The target was a DUF2087 domain-containing protein from Gemella, possibly a single domain of it. The site took in a helix and the loop after it, nearby strands, and both ends of the chain.

Target sequence: MEEIKVKYFKEGKLMTIPKKEKNKISVLQLVLQMLKEKSLEFTEKELNEAIKEIYPDYSLIRRYLVDYKFLERDNYGKMYKIVGEKDE

Starting antibody Fv: VH: QVQLVQSGAEVKKPGASVKVSCKASGYTFTDYSMNWVRQAPRQGLEWMGMISPLLGFTRYAQKFKDRVTMTRDTSTSTVYMELSSLRSEDTAVYYCARMTLLRGSGFYLKYWGQGTLVTVSS VL: DIVMTQTPLSLSVTPGQPASISCRSSESLLSSDGNSWLYWYLHKPGQPPQLLIYLASNRASGVPDRFSGSGSGTDFTLKISRVEAEDVGVYYCMQGKTARLTFGGGTKVEIK

The predicted pose of the binder on its target:
């Protein structure tokens, strides 16, 4: 079950972004887990620096995280926030 | 309703290993991370680590990193925590607790297992 | 990791009297929304830890109003306005800013 991590990551770095949607979502979820260790909120600068430790094209990863609803940008564009679970 | 049911109490000798299970029900198992927290009489509550069940992704507290392994079985909605090279100070009650992250609420532990007493004695 | 420091280590309280527990974090827990990612738990023997207070000041469901939380950023307080016998146990603060959860050292509350 660590097949995605073994295939796409080396030493904590993302090597390539999968083309298949299912694999891309899994990769983005692993990136999200790494971000959760740092904070629940990021300025754009903080988020870029955190993602840059993982993948060189940090703006692409940031856009995917927002587009796939793993992060949301506030109304002022100042903060990126991790999207939480809904109460059951 | 969310329920977390843990395996029973264990008595171990120093140097042995213990594997505690936590079976989840009442929610989508793969949507939430599971944490292990222990309570030792003199050390209070200690976060040991977490597992994200969807991909089996784990993070361990530095104190336990070399001795703890967390795994899961998605077909039975069960997580496992194995602690090796046991010492007398590992005598504690071990809890699984589901991570909750609501919008704006931060990370917190609302749902807990009943606890598993592990006693390490010679 | 975020270090959580709790004082005092123990309290011995006459029933009906107030109790106050302090918690300090090594970095700010303040969110952009003005809330603080700080939680209080009570651990009674033989039971799992019980959430008392979330986001520094909000009582969890079913928690009596004699419990109140206050503070922001790095300095937080849990107060019990009138300690009852059922309040005996160890109280912990916890930070929820990061997924690498950390707890304070605990405050044991006893009845004298």
């Amino acid at each position: 079950m660590e097949e995605i991590k073994v295939k796409y990551f080396k030493e904590g770095k993302l090597m390539t972004i999968p083309k298949k949607e299912k694999n891309k979502i899994s990769v983005l979820q692993l990136v999200l887990q790494m971000l959760k260790e740092k904070s629940l909120e990021f300025t754009e600068k903080e988020l870029n620096e955190a993602i840059k430790e993982i993948y060189p094209d940090y703006s692409l990863i940031r856009r995917y995280l927002v587009d796939y609803k793993f992060l949301e940008r506030d109304n002022y564009g100042k903060m990126y926030k991790i999207v939480g679970e809904k109460d059951e | 309703q969310v329920q977390l049911v843990q395996s029973g109490a264990e008595v171990k000798k120093p140097g042995a290993s213990v594997k505690v299970s936590c079976k989840a029900s009442g929610y989508t198992f793969t949507d939430y991370s599971m944490n292990w927290v222990r309570q030792a009489p003199r050390q209070g509550l200690e976060w040991m680590g977490m597992i994200s069940p969807l991909l089996g992704f784990t993070r361990y507290a530095q104190k336990f990193k070399d001795r703890v392994t967390m795994t899961r079985d998605t077909s039975t909605s069960t997580v496992y925590m194995e602690l090796s090279s046991l010492r007398s100070e590992d005598t504690a009650v071990y809890y699984c607790a589901r991570m909750t992250l609501l919008r704006g609420s931060g990370f917190y532990l609302k749902y807990w297992g009943q606890g598993t007493l592990v006693t390490v004695s010679s | 990791d975020i270090v959580m420091t709790q004082t005092p280590l123990s309290l011995s309280v006459t029933p009906g009297q107030p109790a106050s527990i302090s918690c300090r974090s090594s970095e700010s827990l303040l969110s952009s929304d003005g809330n603080s990612w700080l939680y209080w738990y009570l651990h009674k023997p033989g039971q799992p830890p019980q959430l008392l207070i979330y986001l520094a000041s909000n009582r969890a469901s079913g928690v009596p109003d004699r419990f109140s939380g206050s503070g922001s950023g790095t300095d937080f307080t849990l107060k019990i306005s009138r300690v009852e016998a059922e309040d005996v146990g160890v109280y912990y603060c916890m930070q929820g800013k990061t997924a690498r959860l950390t707890f304070g050292g605990g405050t044991k509350v006893e009845i004298k």

All structures and effects described here are unverified predictions from a structural model. Numbering is sequential along each chain. Binder residues are marked heavy or light, and unmarked residues belong to the target.

The first mutant was heavy Y32→H, in CDR-H1, where tyrosine lay against E85 and E88 and hydrogen-bonded to E88. Predicted affinity rose, and this became the baseline. Histidine kept the E85 contact and moved the hydrogen bond there, perhaps a better fit for its smaller ring.

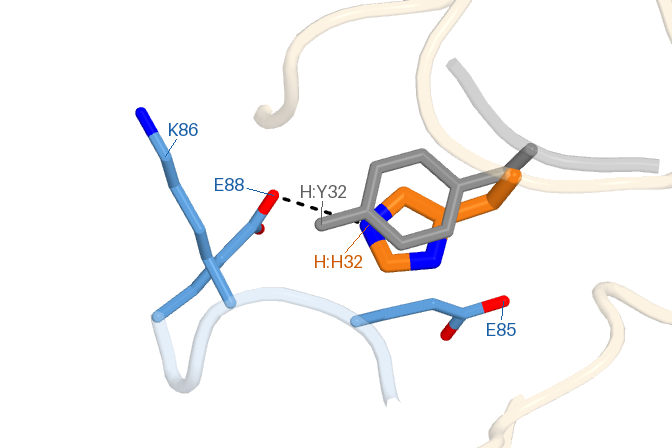
Heavy Y32→H near E85 and E88, with the old side chain gray, the new one orange and target residues blue. Each close-up shows one of several predicted models, with close polar atoms joined by dashes; the text goes by what most predictions agree on, which may be fewer bonds.

Heavy L55→Y/light K97→L changed a CDR-H2 leucine resting on M1 and Q29 and a CDR-L3 lysine grazing K38, S39 and L40. Predicted binding was much weaker. The mutant could not be placed reliably on the target, so its contacts offered no explanation.

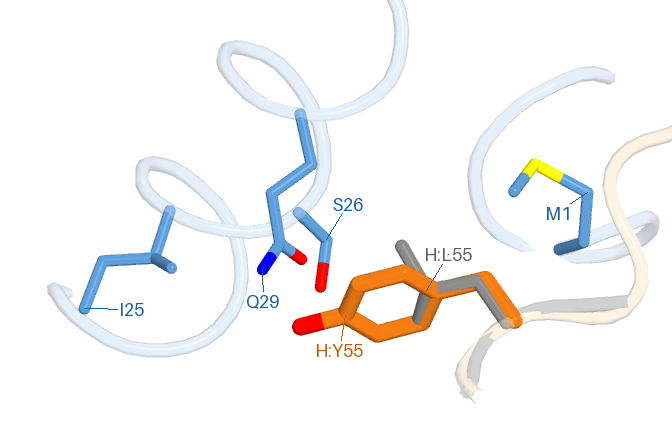
Heavy L55→Y, overlaid on the baseline pose, near M1, S26 and Q29.

In heavy S33→D/G56→K, the CDR-H1 serine had lacked a steady partner and the CDR-H2 glycine had only brushed M1. Predicted affinity rose sharply, and both substitutions joined heavy H32 in the baseline. Aspartate hydrogen-bonded to Q33, and lysine settled against the acidic E2. Giving idle positions compatible polar partners probably helped, though neither substitution was tested alone.

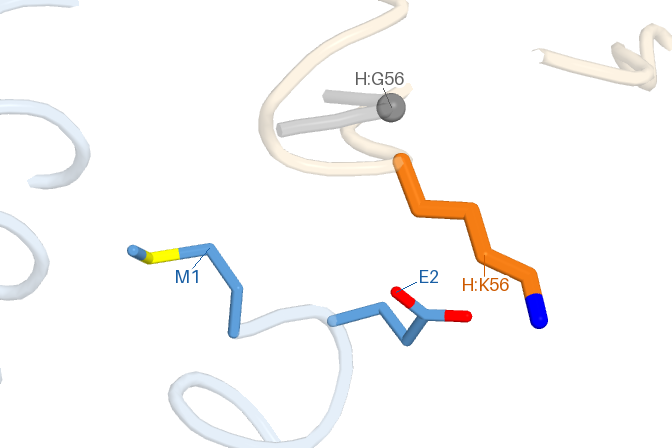
Heavy G56→K beside M1 and E2.

Light S31→R replaced a CDR-L1 serine that just reached E41. This mutant was predicted to bind far worse. Arginine gained no firmer contact, while light S32 and light D33 lost their bonds to K81. The long cation may have disturbed the loop's fit against that lysine.

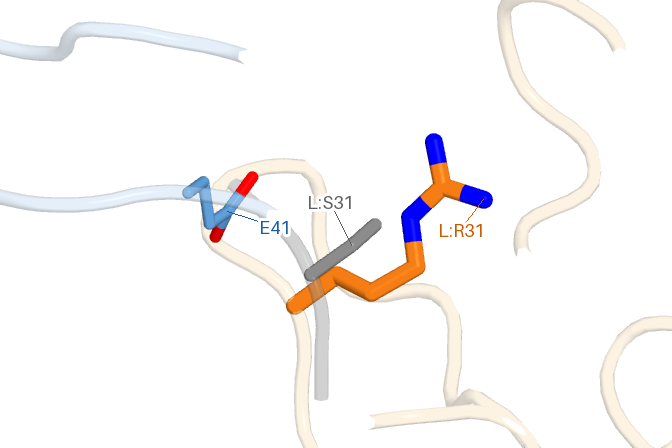
Light S31→R beside E41.

Heavy F57→L removed a CDR-H2 ring lying on L30 and Q33 of the helix. Predicted affinity fell. Leucine kept both contacts and reached K5, but heavy L55 lost L30, suggesting that the ring supported the local packing better.

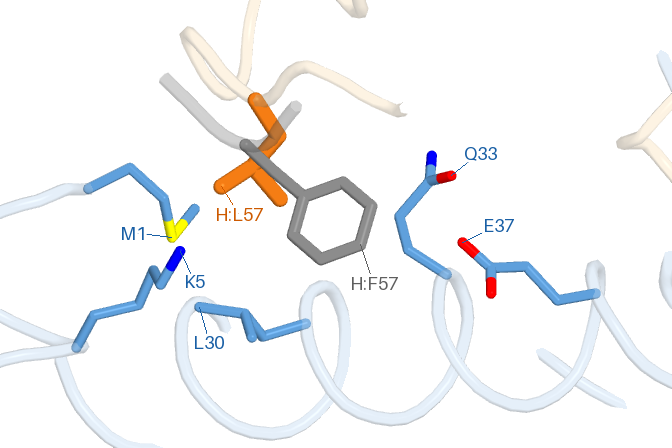
Heavy F57→L among K5, L30 and Q33.

Heavy G106→W enlarged a CDR-H3 glycine that skimmed L40. It was expected to hurt considerably. Tryptophan hardly engaged L40, and heavy H32, L101 and L102 all lost interactions with E85. The bulk probably shifted the loop, at a cost that new salt bridges to D87 did not repay.

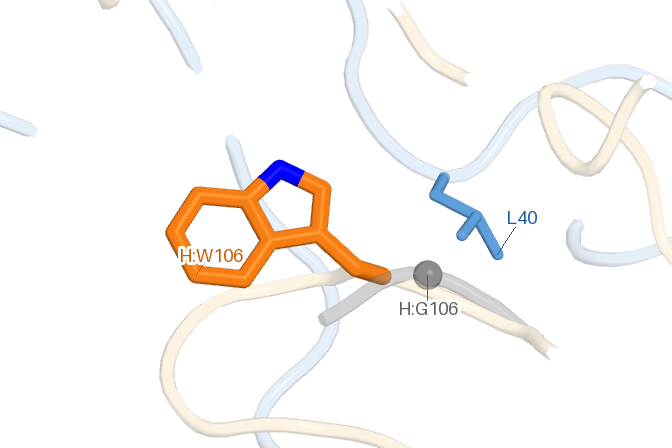
Heavy G106→W near L40.

Heavy R59→Q/T100→K altered a CDR-H2 arginine that hydrogen-bonded to Q33 and salt-bridged E37, plus a CDR-H3 threonine at the edge of E85. Predicted binding was weaker. Glutamine retained only packing against E37, while lysine formed a salt bridge to E88. Either the lost helix bonds or the added lysine could have been responsible.

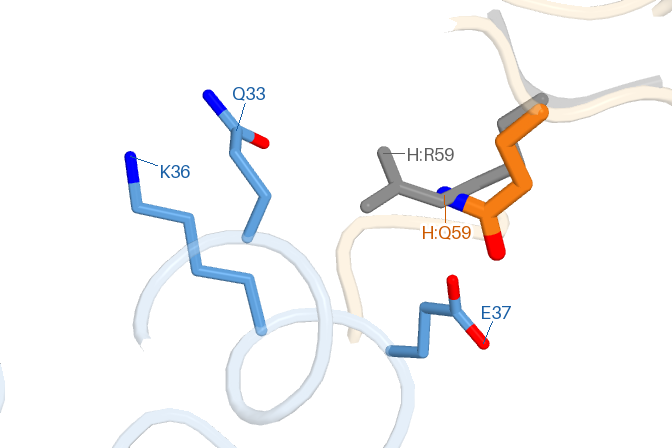
Heavy R59→Q facing Q33, K36 and E37.

Light S32→R/D33→W replaced a CDR-L1 serine hydrogen-bonded to E41 and K81 and an aspartate paired with K81. Predicted affinity fell steeply. Arginine found a salt bridge to E46 and tryptophan covered E41, M79 and K81, but the polar bonds to K81 vanished, as did the backbone bond from light K97 to L40. This patch seemed to prefer small polar partners.

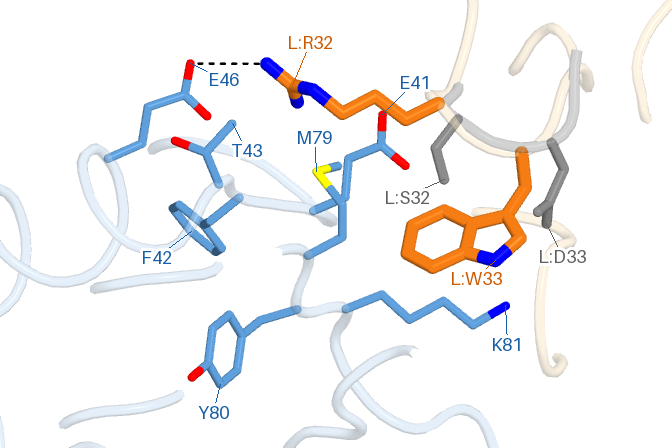
Light S32→R/D33→W around E41, E46, M79 and K81.

Heavy F57→L/R59→Y changed both the ring on L30 and Q33 and the arginine spanning Q33 and E37. The pair was predicted to bind much worse. Leucine lost L30, and tyrosine kept a bond to the Q33 backbone but offered E37 no charge. The drop exceeded that for leucine alone, suggesting that tyrosine added a cost in this setting.

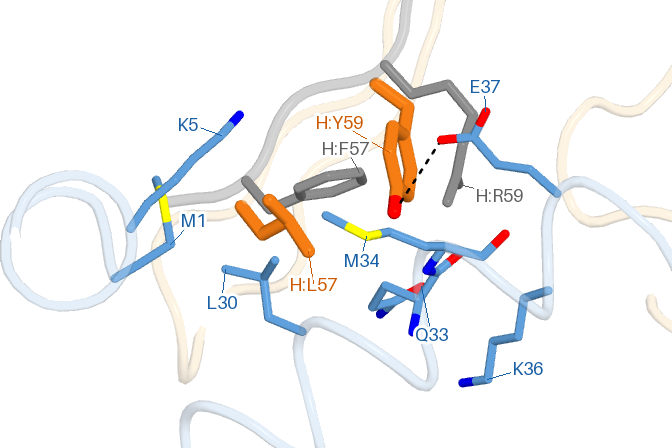
Heavy F57→L/R59→Y along L30, Q33 and E37.

Heavy M99→K/light S32→W exchanged a CDR-H3 methionine scarcely touching E85 and the serine bonded to E41 and K81. Predicted binding was far weaker. Lysine gained no partner, tryptophan lay on E41, M79 and K81 without serine's side-chain hydrogen bonds, and heavy L101 and L102 loosened their hold on E85. Either region could have caused the decline.

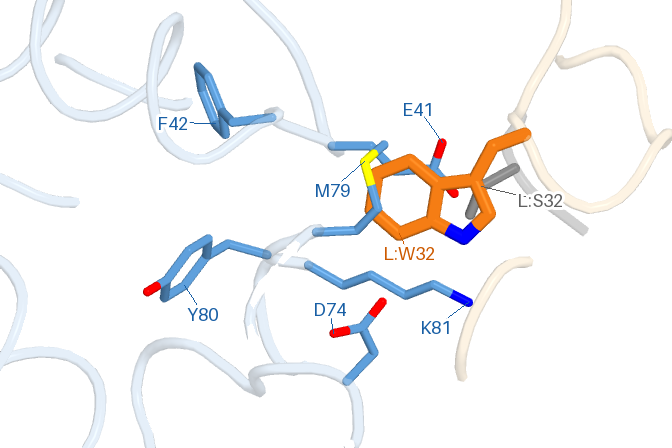
Light S32→W near E41, M79 and K81.

Heavy R59→Y/R103→A removed the arginines paired with E37 and, from CDR-H3, with E72. The substitutions were expected to hurt. Tyrosine held the Q33 backbone and leaned on E37, while alanine merely grazed G84 and E85. Poorer charge matching was a plausible cause, but the two effects were not separated.

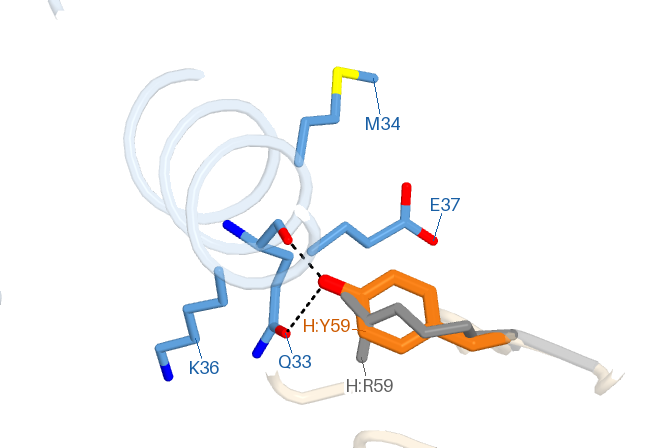
Heavy R59→Y beside Q33 and E37.

Heavy R59→H/light K97→V changed the arginine on Q33 and E37 and a lysine that, in this baseline, touched S39 and shared a backbone hydrogen bond with L40. A large fall in predicted affinity followed. Histidine hydrogen-bonded to E37, but valine lost the L40 bond. Its branched side chain may have suited the CDR-L3 backbone poorly, although histidine could also have contributed.

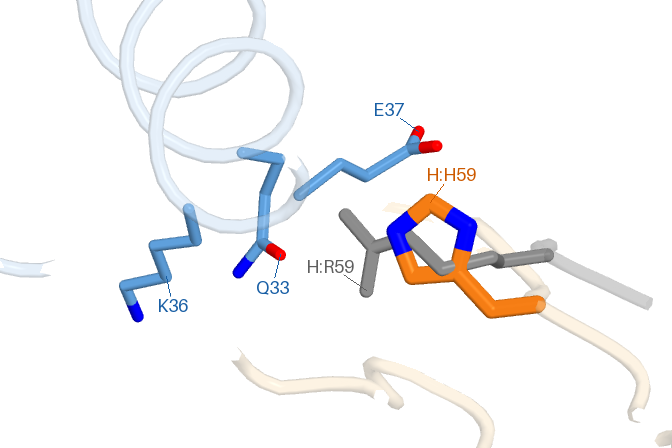
Heavy R59→H near Q33, K36 and E37.

Heavy F107→D put an acid in place of the CDR-H3 ring seated on K36 and L40. Predicted binding was much weaker. No dependable bound arrangement emerged, but a short, charged group would presumably cover leucine and the lysine's hydrocarbon stem poorly.

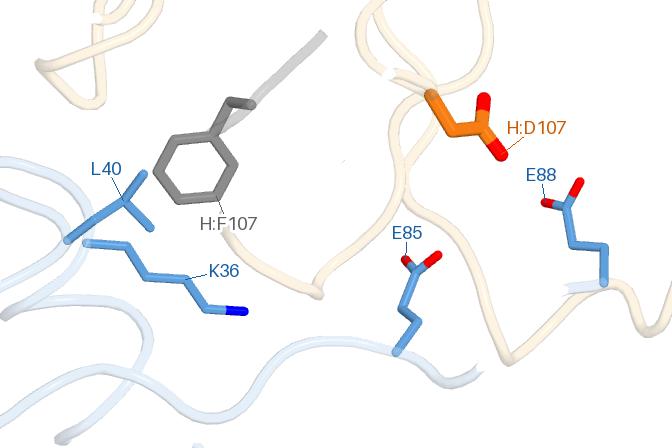
Heavy F107→D, overlaid on the baseline pose, near K36, L40 and E85.

Heavy L102→K/light W37→F altered a CDR-H3 leucine against E85 and a CDR-L1 tryptophan against L40 and E41. Predicted affinity was essentially unchanged, and the baseline was kept. Lysine only skirted E85 and D87, while phenylalanine preserved the tryptophan's contacts, so a smaller aromatic appeared adequate.

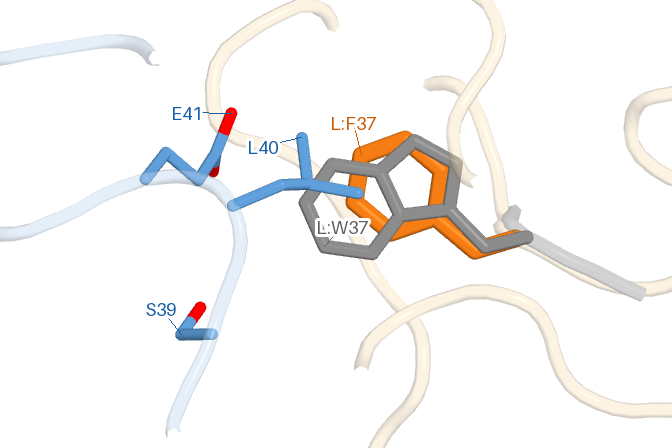
Light W37→F beside S39, L40 and E41.

Heavy L55→F/F107→Y enlarged the leucine now on Q29 and L30 and added a hydroxyl to the ring on K36 and L40. The mutant was predicted to bind worse. Tyrosine kept both partners, but the new phenylalanine traded L30 for M1, and heavy D33 lost its bond to Q33. A poorer fit along the helix was one possible reason.

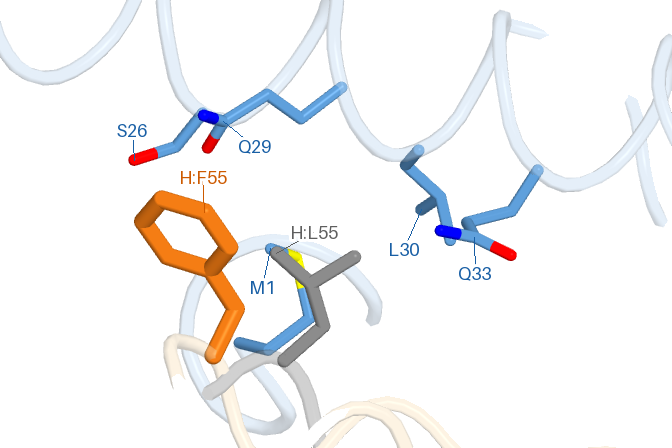
Heavy L55→F among M1, Q29 and L30.

Heavy R59→P/L101→N replaced the arginine on Q33 and E37 and a CDR-H3 leucine that touched L40 and G84 and bonded to E85 through its backbone. Predicted binding stayed about level, and the mutant was not adopted. Proline hardly reached E37, while asparagine kept the backbone bonds. A new backbone bond from heavy R103 to E85 may have compensated. Light R100 also salt-bridged E37, but it had done so in several poorer mutants too.

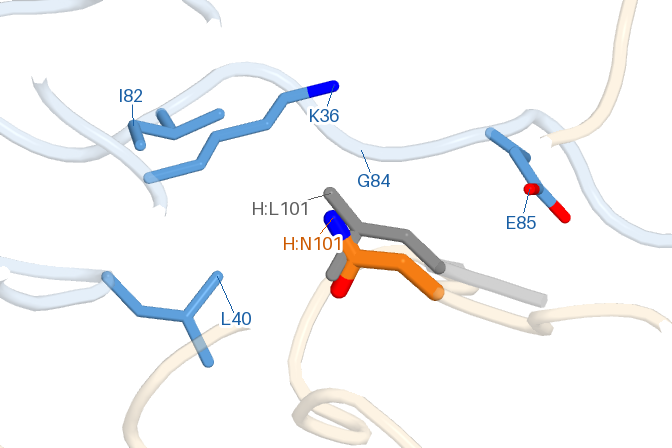
Heavy L101→N near L40, G84 and E85.

The best design overall was heavy Y32→H/S33→D/G56→K, with the light chain unchanged. It was predicted to bind far better than the start, with moderate confidence in the modelled interface.

Final sequence: VH: QVQLVQSGAEVKKPGASVKVSCKASGYTFTDHDMNWVRQAPRQGLEWMGMISPLLKFTRYAQKFKDRVTMTRDTSTSTVYMELSSLRSEDTAVYYCARMTLLRGSGFYLKYWGQGTLVTVSS VL: DIVMTQTPLSLSVTPGQPASISCRSSESLLSSDGNSWLYWYLHKPGQPPQLLIYLASNRASGVPDRFSGSGSGTDFTLKISRVEAEDVGVYYCMQGKTARLTFGGGTKVEIK

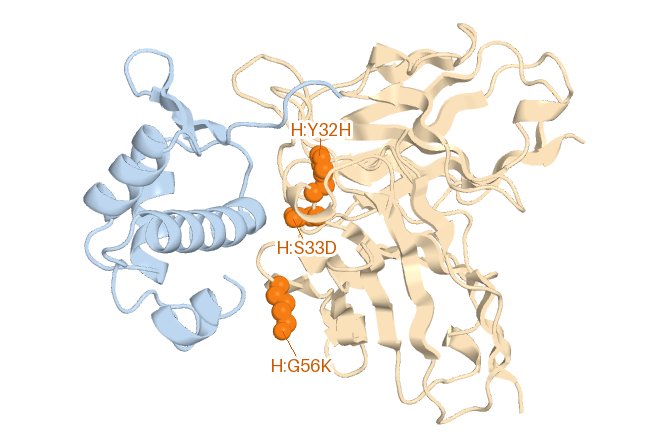
The final complex, with the target pale blue, the binder pale orange and the heavy Y32→H/S33→D/G56→K side chains as orange spheres.

The predictions favored polar partners for the target's exposed polar groups: heavy H32 for E85 and, taken together, heavy D33 for Q33 and heavy K56 for E2. They favored hydrophobic cover on the helix from heavy L55 and the ring of heavy F57, and aromatics around L40 at heavy 107 and light 37, where phenylalanine appeared sufficient. Small polar light S32 and acidic light D33 suited K81, and the backbone bonds from heavy L101 to E85 and light K97 to L40 seemed worth preserving. Arginine was a reasonable choice at heavy 59 but not indispensable, since a mutant carrying proline there held level.

The changes to avoid were bulky side chains at light 31 to 33 or heavy 106, and an acid at heavy 107. New salt bridges did not raise predicted affinity when established contacts with K81, E85 or the helix were lost alongside them.